Student: How does a binder cover a patch of hydrophobic side chains while also satisfying the acidic and polar groups around it? That is the problem at this site, where a helix lies beside a strand in a heavy metal transport/detoxification protein from Bacillota.

The target sequence, possibly one domain of the protein, is: MLKKLSIEGMTCNHCVKRVENGLSELPGVKSVKVNLGSKSALVETEGEFDIQLLFNAVDEAGYDLTNVEVL

The starting design, a 75-residue minibinder, is: SATRRRFPRIVRQMAILLPLATRASVERTRRAILEAIEEVERAPAAEEDREAKREALRKLREILREIEEKKRRLQ

The predicted pose of the binder on its target:
């Protein structure tokens, strides 16, 4: 299942790597693609996935998850 | 201030969770909303932040009512 995350506060490539690493570590995440230009991430998940894990990972990376869209 | 941004962020996160809840996740979402209410209630608030705290609690309690209604519809 594919989720689009809107993330505020990412301003550089180091920001992107922190977000990618944090999201990729989550159990149930198959792939992560972060786009700095659109301030978004595409996250592929499997099974029943706890969306709060996404908030926690983005918060811990230092940024703000402002929307989640299930595609 | 950091305290001012914390309460609206918590409310926004719960508002995002609410429409995404499914039959499988609705109870987990309800508990997350209750925990968010408890977190805001426990947070110390300076006098200038008391109105923001009240407004956040009002919004979170409305979200709680909505997830409880959604849970009933999904059963």
């Amino acid at each position: 299942m594919l989720k689009k995350l809107s993330i505020e506060g990412m301003t550089c490539n180091h920001c992107v790597k922190r977000v990618e690493n944090g999201l990729s570590e989550l159990p149930g995440v198959k792939s992560v693609k972060v786009n700095l230009g659109s301030k978004s991430a595409l996250v592929e998940t499997e099974g029943e996935f706890d969306i709060q894990l996404l908030f926690n990972a983005v918060d811990e990376a230092g940024y703000d998850l402002t929307n989640v869209e299930v595609l | 201030s950091a305290t001012r941004r914390r309460f609206p962020r918590i409310v926004r996160q719960m508002a995002i969770l609410l429409p995404l809840a499914t039959r499988a996740s609705v109870e987990r979402t309800r508990r997350a909303i209750l925990e968010a209410i408890e977190e805001v209630e426990r947070a110390p608030a300076a006098e200038e932040d008391r109105e923001a705290k009240r407004e956040a609690l009002r919004k979170l309690r409305e979200i709680l009512r909505e997830i409880e209604e959604k849970k009933r519809r999904l059963q």

Tutor: All the structures here are predicted, and each effect reflects a computed score for the interface, with nothing measured. The binder starts out touching the target mainly through its first helix. Binder I16, L17 and L20 cover a patch made of target I51, F55 and V68. Around it, binder R9 and R12 form salt bridges with target D64, and binder Q13 hydrogen bonds to target D59. From the second helix, binder R28 pairs with target D50. Each variant is compared with the best design so far, which we call the template.

Student: What does Q13R, in the first helix, do?

Tutor: The modelled interaction stays about the same, so the template keeps glutamine. Q13 rests against target F55 and hydrogen bonds to D59. Arginine still touches F55 and forms salt bridges with target D59 and D64, but binder I16 loses contact with target T66. The charge suits this acidic edge, yet brings no net gain in this design.

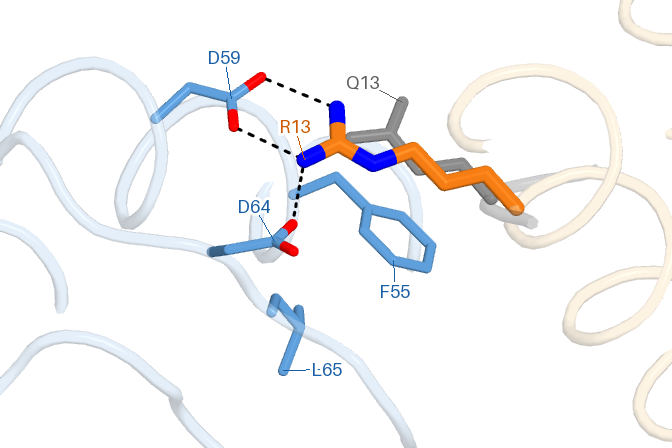
Q13R beside target F55, D59, D64 and L65, with the old side chain gray, the new one orange and target residues blue. In every panel, a dashed line is a polar contact in that particular model; some don't hold up in repeat predictions, and the text doesn't count them.

Student: And R12F, one position earlier?

Tutor: That is computed to be highly unfavorable. R12 pairs with target D64 and lies against T66, whereas the phenylalanine variant cannot be placed reliably on the target. An uncharged ring cannot make a salt bridge, which is a likely reason for the loss.

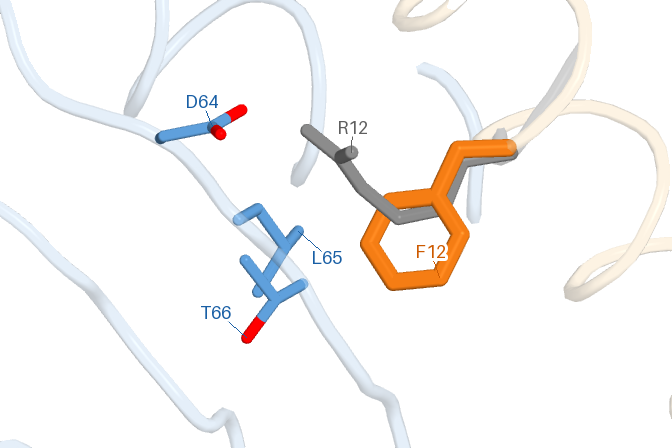
R12F laid onto the earlier design's pose, with target D64, L65 and T66.

Student: What happens with I16A, in the same helix?

Tutor: The modelled interaction gets much weaker. Isoleucine sits among target F55, T66 and V68, bridging the helix and the strand. With alanine, no dependable binding arrangement emerges. Its methyl group is probably too small to fill that space.

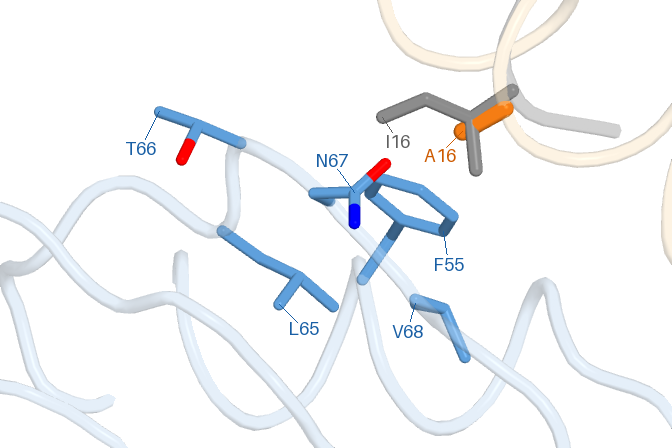
I16A with target F55 and the strand from L65 to V68.

Student: How does M14Q fare?

Tutor: It is far inferior by the score. Binder M14, also in the first helix, only grazes target Q52, yet with glutamine the position of the binder becomes uncertain. The contacts do not explain so large an effect. Methionine might support the binder's own fold, but that is a guess.

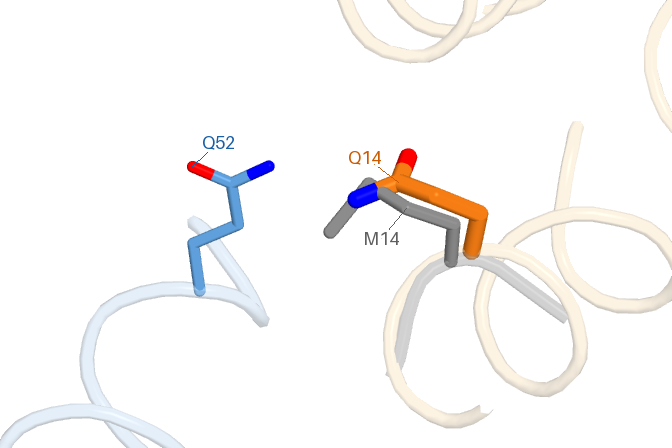
M14Q near target Q52.

Student: What about L20M, further along that helix?

Tutor: This mutation greatly weakens the modelled interaction. L20 nestles against target I51 and V68, and the methionine variant has no trustworthy predicted complex. Both side chains are hydrophobic, so leucine's compact, branched shape may fit where a longer, more flexible chain does not.

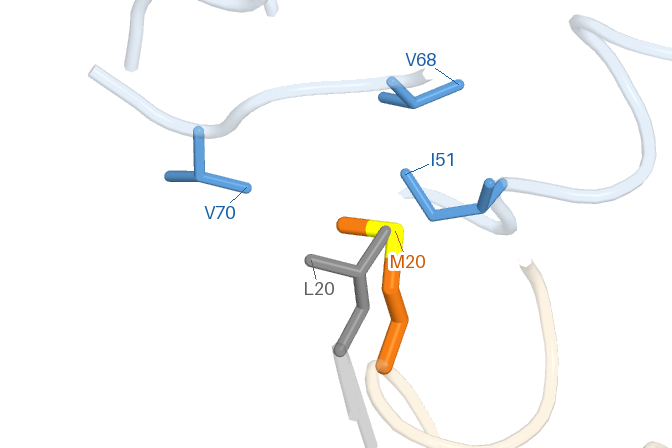
L20M with target I51, V68 and V70.

Student: And its neighbor, with P19R?

Tutor: The modelled interaction gets much stronger, and this variant becomes the template. Proline makes no lasting contact with the target. Arginine reaches the target strand, hydrogen bonding to N67 and to the backbone of V68. Binder I16 loses contact with target T66, and binder L20 with target I51, but the new bonds seem to outweigh that. Removing a proline may also steady the first helix.

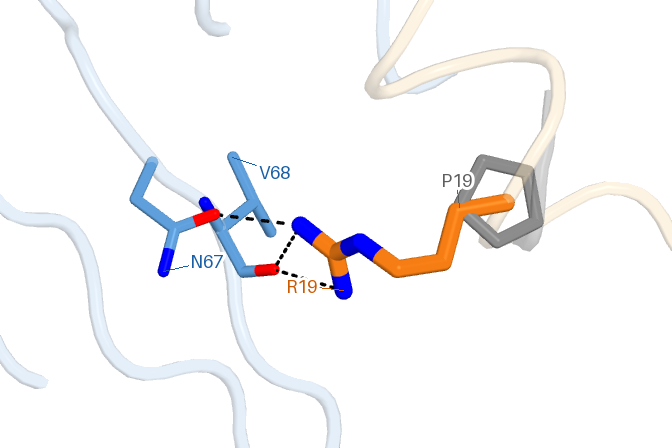
P19R beside target N67 and V68.

Student: With R19 carried forward, what does L57I do in the binder's third helix?

Tutor: It is level with the template by the score and is not kept. Neither side chain has a steady hold on the target. Elsewhere, binder L20 regains target I51 and binder R9 loses its salt bridge to target D64, with no clear net effect.

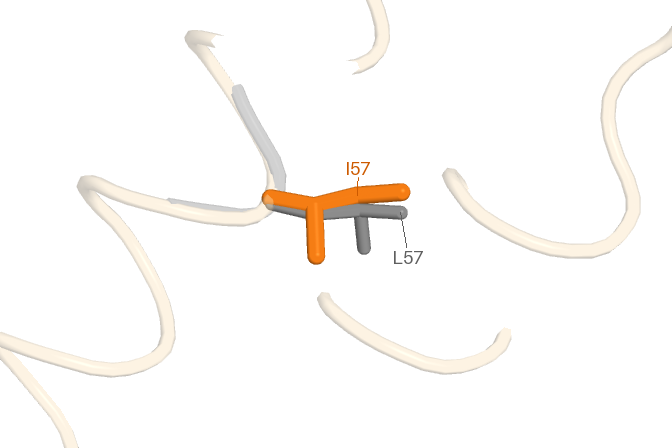
L57I, with no target residue close enough to be drawn.

Student: What does R19V give?

Tutor: A much weaker modelled interaction. Valine's short hydrocarbon side chain cannot replace arginine's hydrogen bonds to target N67 and V68, and it finds no other stable contact. Binder I16 also loses the contact it has with target N67 in the template.

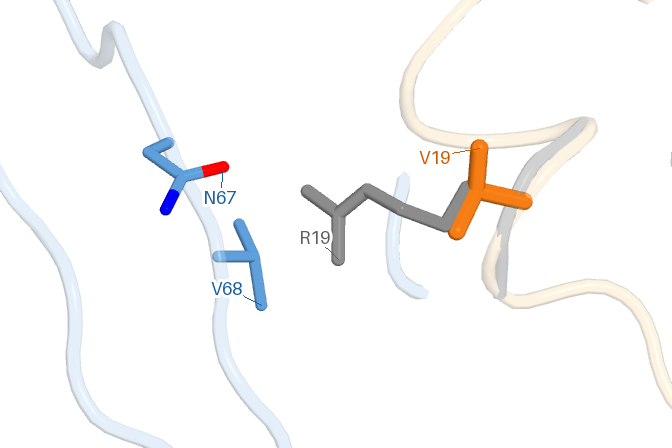
R19V beside target N67 and V68.

Student: I16L exchanges one isomer for another. How does it come out?

Tutor: It is computed to be strongly unfavorable. In the template, I16 fits against target F55, N67 and V68, but with leucine the prediction settles on no reliable arrangement. Since alanine also does badly, the position appears to need both isoleucine's bulk and its branching close to the backbone.

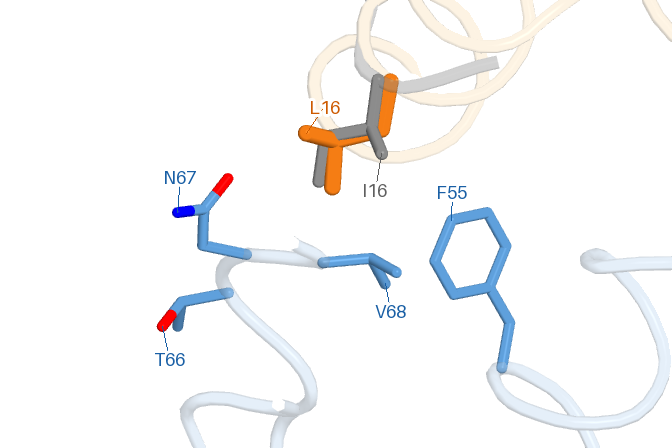
I16L with target F55, T66, N67 and V68.

Student: What about an aromatic ring, with L20F?

Tutor: By the score, that is far inferior. In this template L20 touches target V68, while phenylalanine extends to I51 and V70 as well. However, binder Q13 loses its hydrogen bond to target D59, and binder R28 loses a salt bridge that the template makes with target E48. The ring may shift the binder away from these polar partners, so more local contact need not mean a better fit overall.

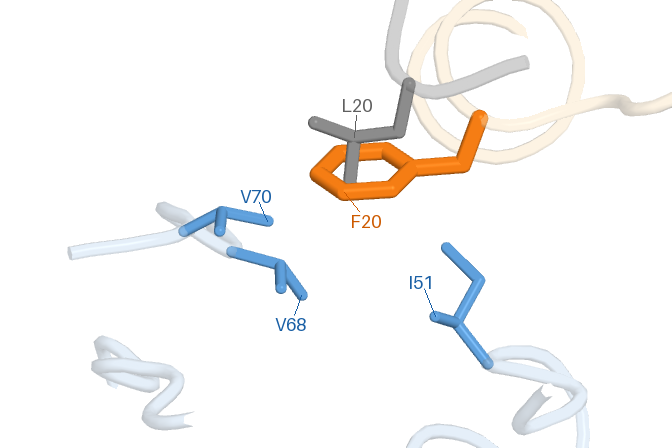
L20F with target I51, V68 and V70.

Student: How does R19H compare with the template?

Tutor: The modelled interaction gets weaker. Histidine can form hydrogen bonds, but here it engages nothing steadily, perhaps because it is shorter than arginine. The bonds to target N67 and V68 disappear, as does the contact of binder I16 with target N67.

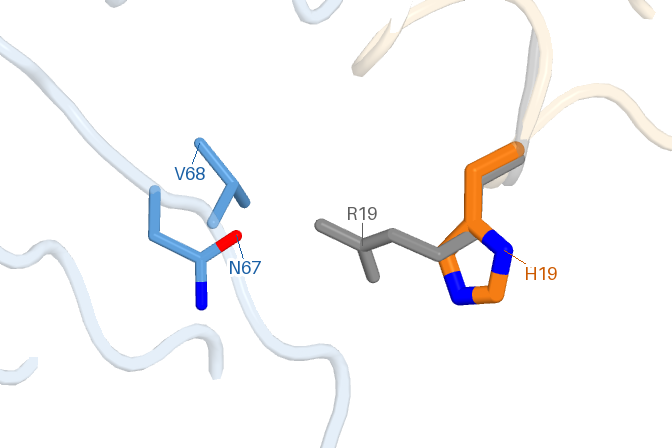
R19H beside target N67 and V68.

Student: And R19W?

Tutor: Tryptophan is computed to be very unfavorable. Where arginine bonds to the target strand, this variant yields no credible placement from which to read contacts. A large, rigid ring presumably cannot imitate a flexible chain tipped with hydrogen bond donors.

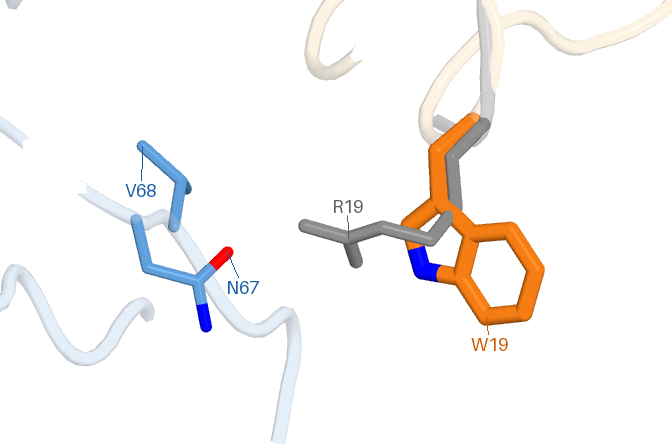
R19W laid onto the earlier design's pose, with target N67 and V68.

Student: What if the charge is reversed, with R19E?

Tutor: The modelled interaction becomes far weaker. Glutamate makes no persistent contact, and its carboxylate cannot donate a hydrogen bond to the target backbone. Binder I16 parts from target N67, and binder R9 touches target D64 without its salt bridge. A negative charge may also suit this acidic surface poorly, although neutral replacements lose too.

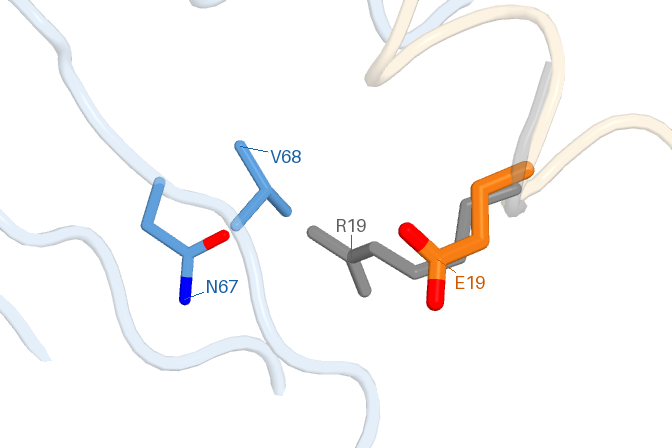
R19E beside target N67 and V68.

Student: And a neutral amide, R19N?

Tutor: It is far inferior by the score. Asparagine has a donor group but makes no steady contact, so the bonds to target N67 and V68 are lost, with no other contact changing. Taken together, the variants here suggest that arginine's reach and donor groups both matter, and that simply removing proline is unlikely to explain its advantage.

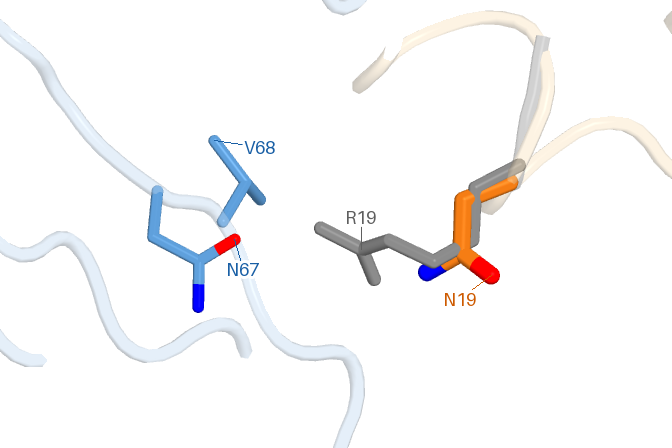
R19N beside target N67 and V68.

Student: What does R9H do, earlier in the first helix?

Tutor: That mutation is computed to be unfavorable. R9 forms a salt bridge with target D64. Histidine instead lies against target D59 and D64 and hydrogen bonds to D59, while binder R12 also loses its bridge to D64. A mostly neutral ring apparently cannot make up for the lost charge pairing.

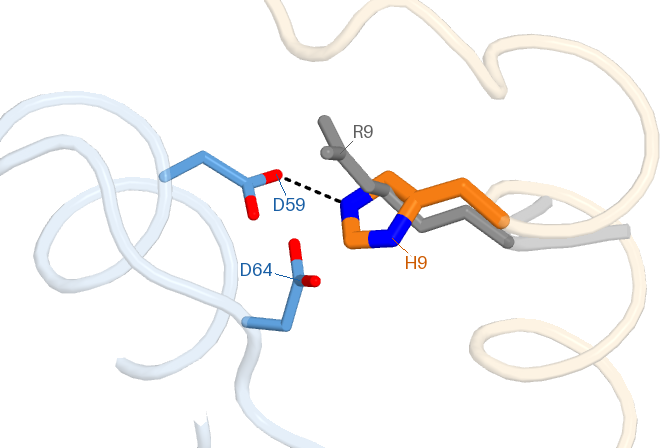
R9H with target D59 and D64.

Student: How about L17Y, in the same helix?

Tutor: Tyrosine makes the modelled interaction weaker. It touches target I51, Q52 and F55, just as leucine does, and binder L20 regains target I51. But the links from binder Q13 to target D59 and from binder R28 to target E48 break. L20F loses the same links, which suggests that bulky rings on this face disturb the surrounding polar contacts.

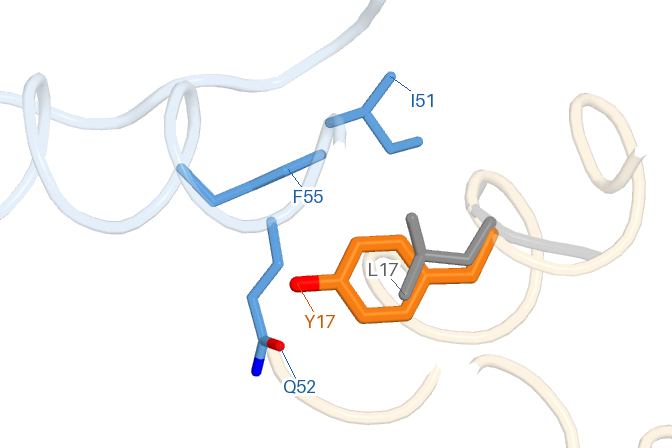
L17Y with target I51, Q52 and F55.

Student: What is the effect of R61K, in the binder's third helix?

Tutor: It is computed to be about neutral, and the template stays. Neither arginine nor lysine engages the target consistently. Binder L20 picks up target I51 and binder I16 lets go of target N67, so these contacts can evidently shift with little overall consequence.

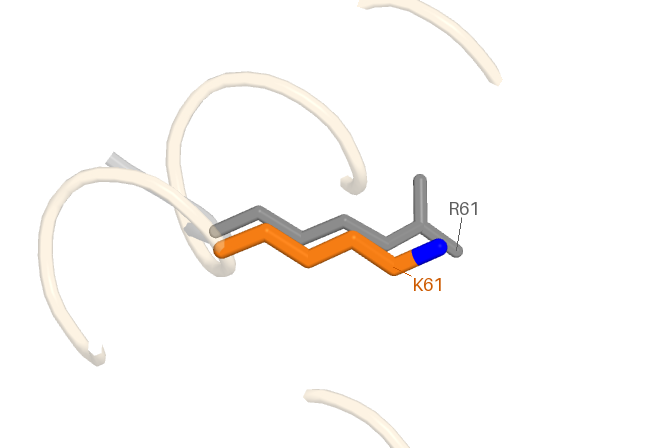
R61K, with no target residue near enough to be shown.

Student: What does Q13R do on the template that carries R19?

Tutor: Here it is superior by the score, and the variant becomes the template. As before, arginine keeps the contact with target F55 and replaces glutamine's hydrogen bond to D59 with salt bridges to D59 and D64. Binder L20 regains target I51, while binder R9 gives up its bridge to target D64. The same mutation makes no real difference in the starting design, so its value depends on P19R. Perhaps R19 holds the helix where the new salt bridges count for more, though the contacts do not establish that.

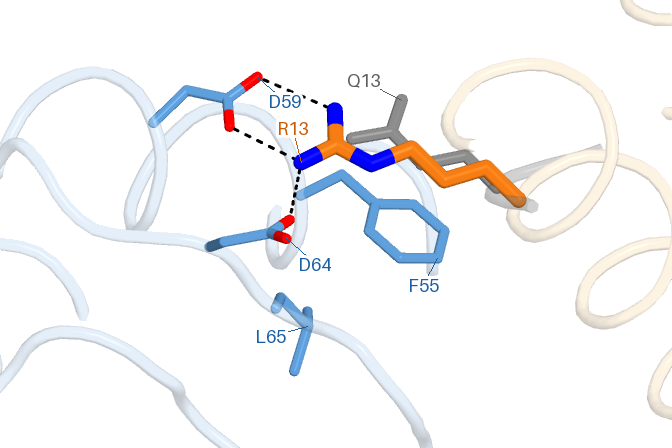
Q13R with target F55, D59, D64 and L65.

Student: And A45V, in a loop of the binder?

Tutor: The modelled interaction is essentially unchanged, so alanine stays. Neither residue makes sustained contact with the target, so valine's extra bulk probably has nothing to act on.

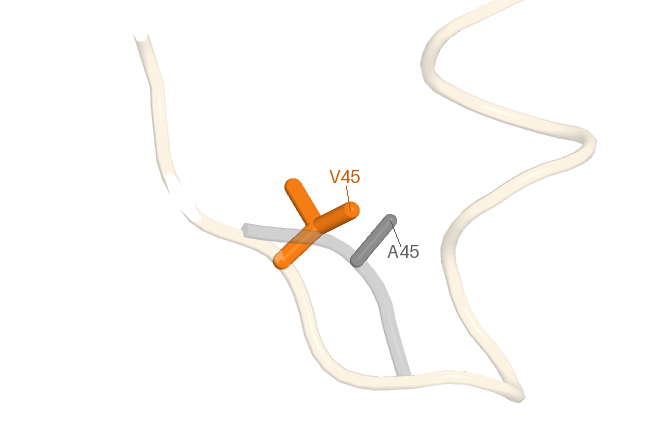
A45V, with no target residue close enough to appear.

Student: Which design is best overall?

Tutor: Q13R/P19R, which is far superior to the start by the score and has a confidently predicted interface.

Its sequence is: SATRRRFPRIVRRMAILLRLATRASVERTRRAILEAIEEVERAPAAEEDREAKREALRKLREILREIEEKKRRLQ

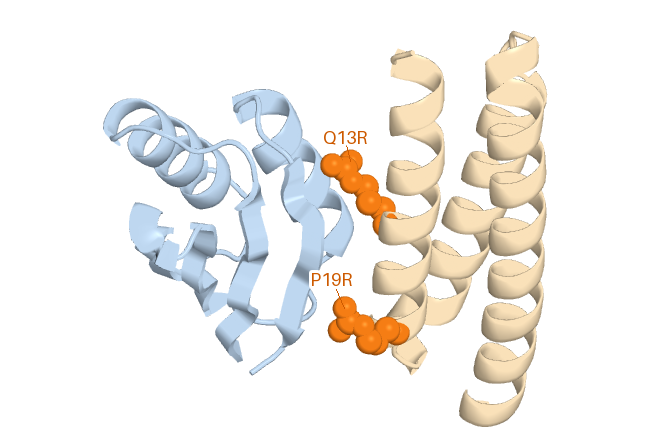
The whole final complex, with the target pale blue, the binder pale orange and the Q13R/P19R side chains as orange spheres.

Student: So what does this target want from a binder?

Tutor: The predictions favor a helix with closely fitted aliphatic side chains in the middle of its binding face. Binder I16 lies on target F55 and V68, binder L17 on target I51, Q52 and F55, and binder L20 on target I51 and V68.

Around that center, they favor arginines. Binder R12 pairs with target D64, binder R13 with target D59 and D64, and binder R19 hydrogen bonds to target N67 and the V68 backbone. In the second helix, binder A24 touches target E48 and binder R28 pairs with target D50, though no variant tests either position.

The predictions argue against shrinking or reshaping binder I16, putting aromatic rings at 12, 17 or 20, and using methionine at 20, histidine at 9 or glutamine at 14. Conservative changes away from the interface make little difference. At binder position 19, every alternative tried is computed to be inferior to arginine, whose long side chain can carry hydrogen bond donors all the way to the target's strand.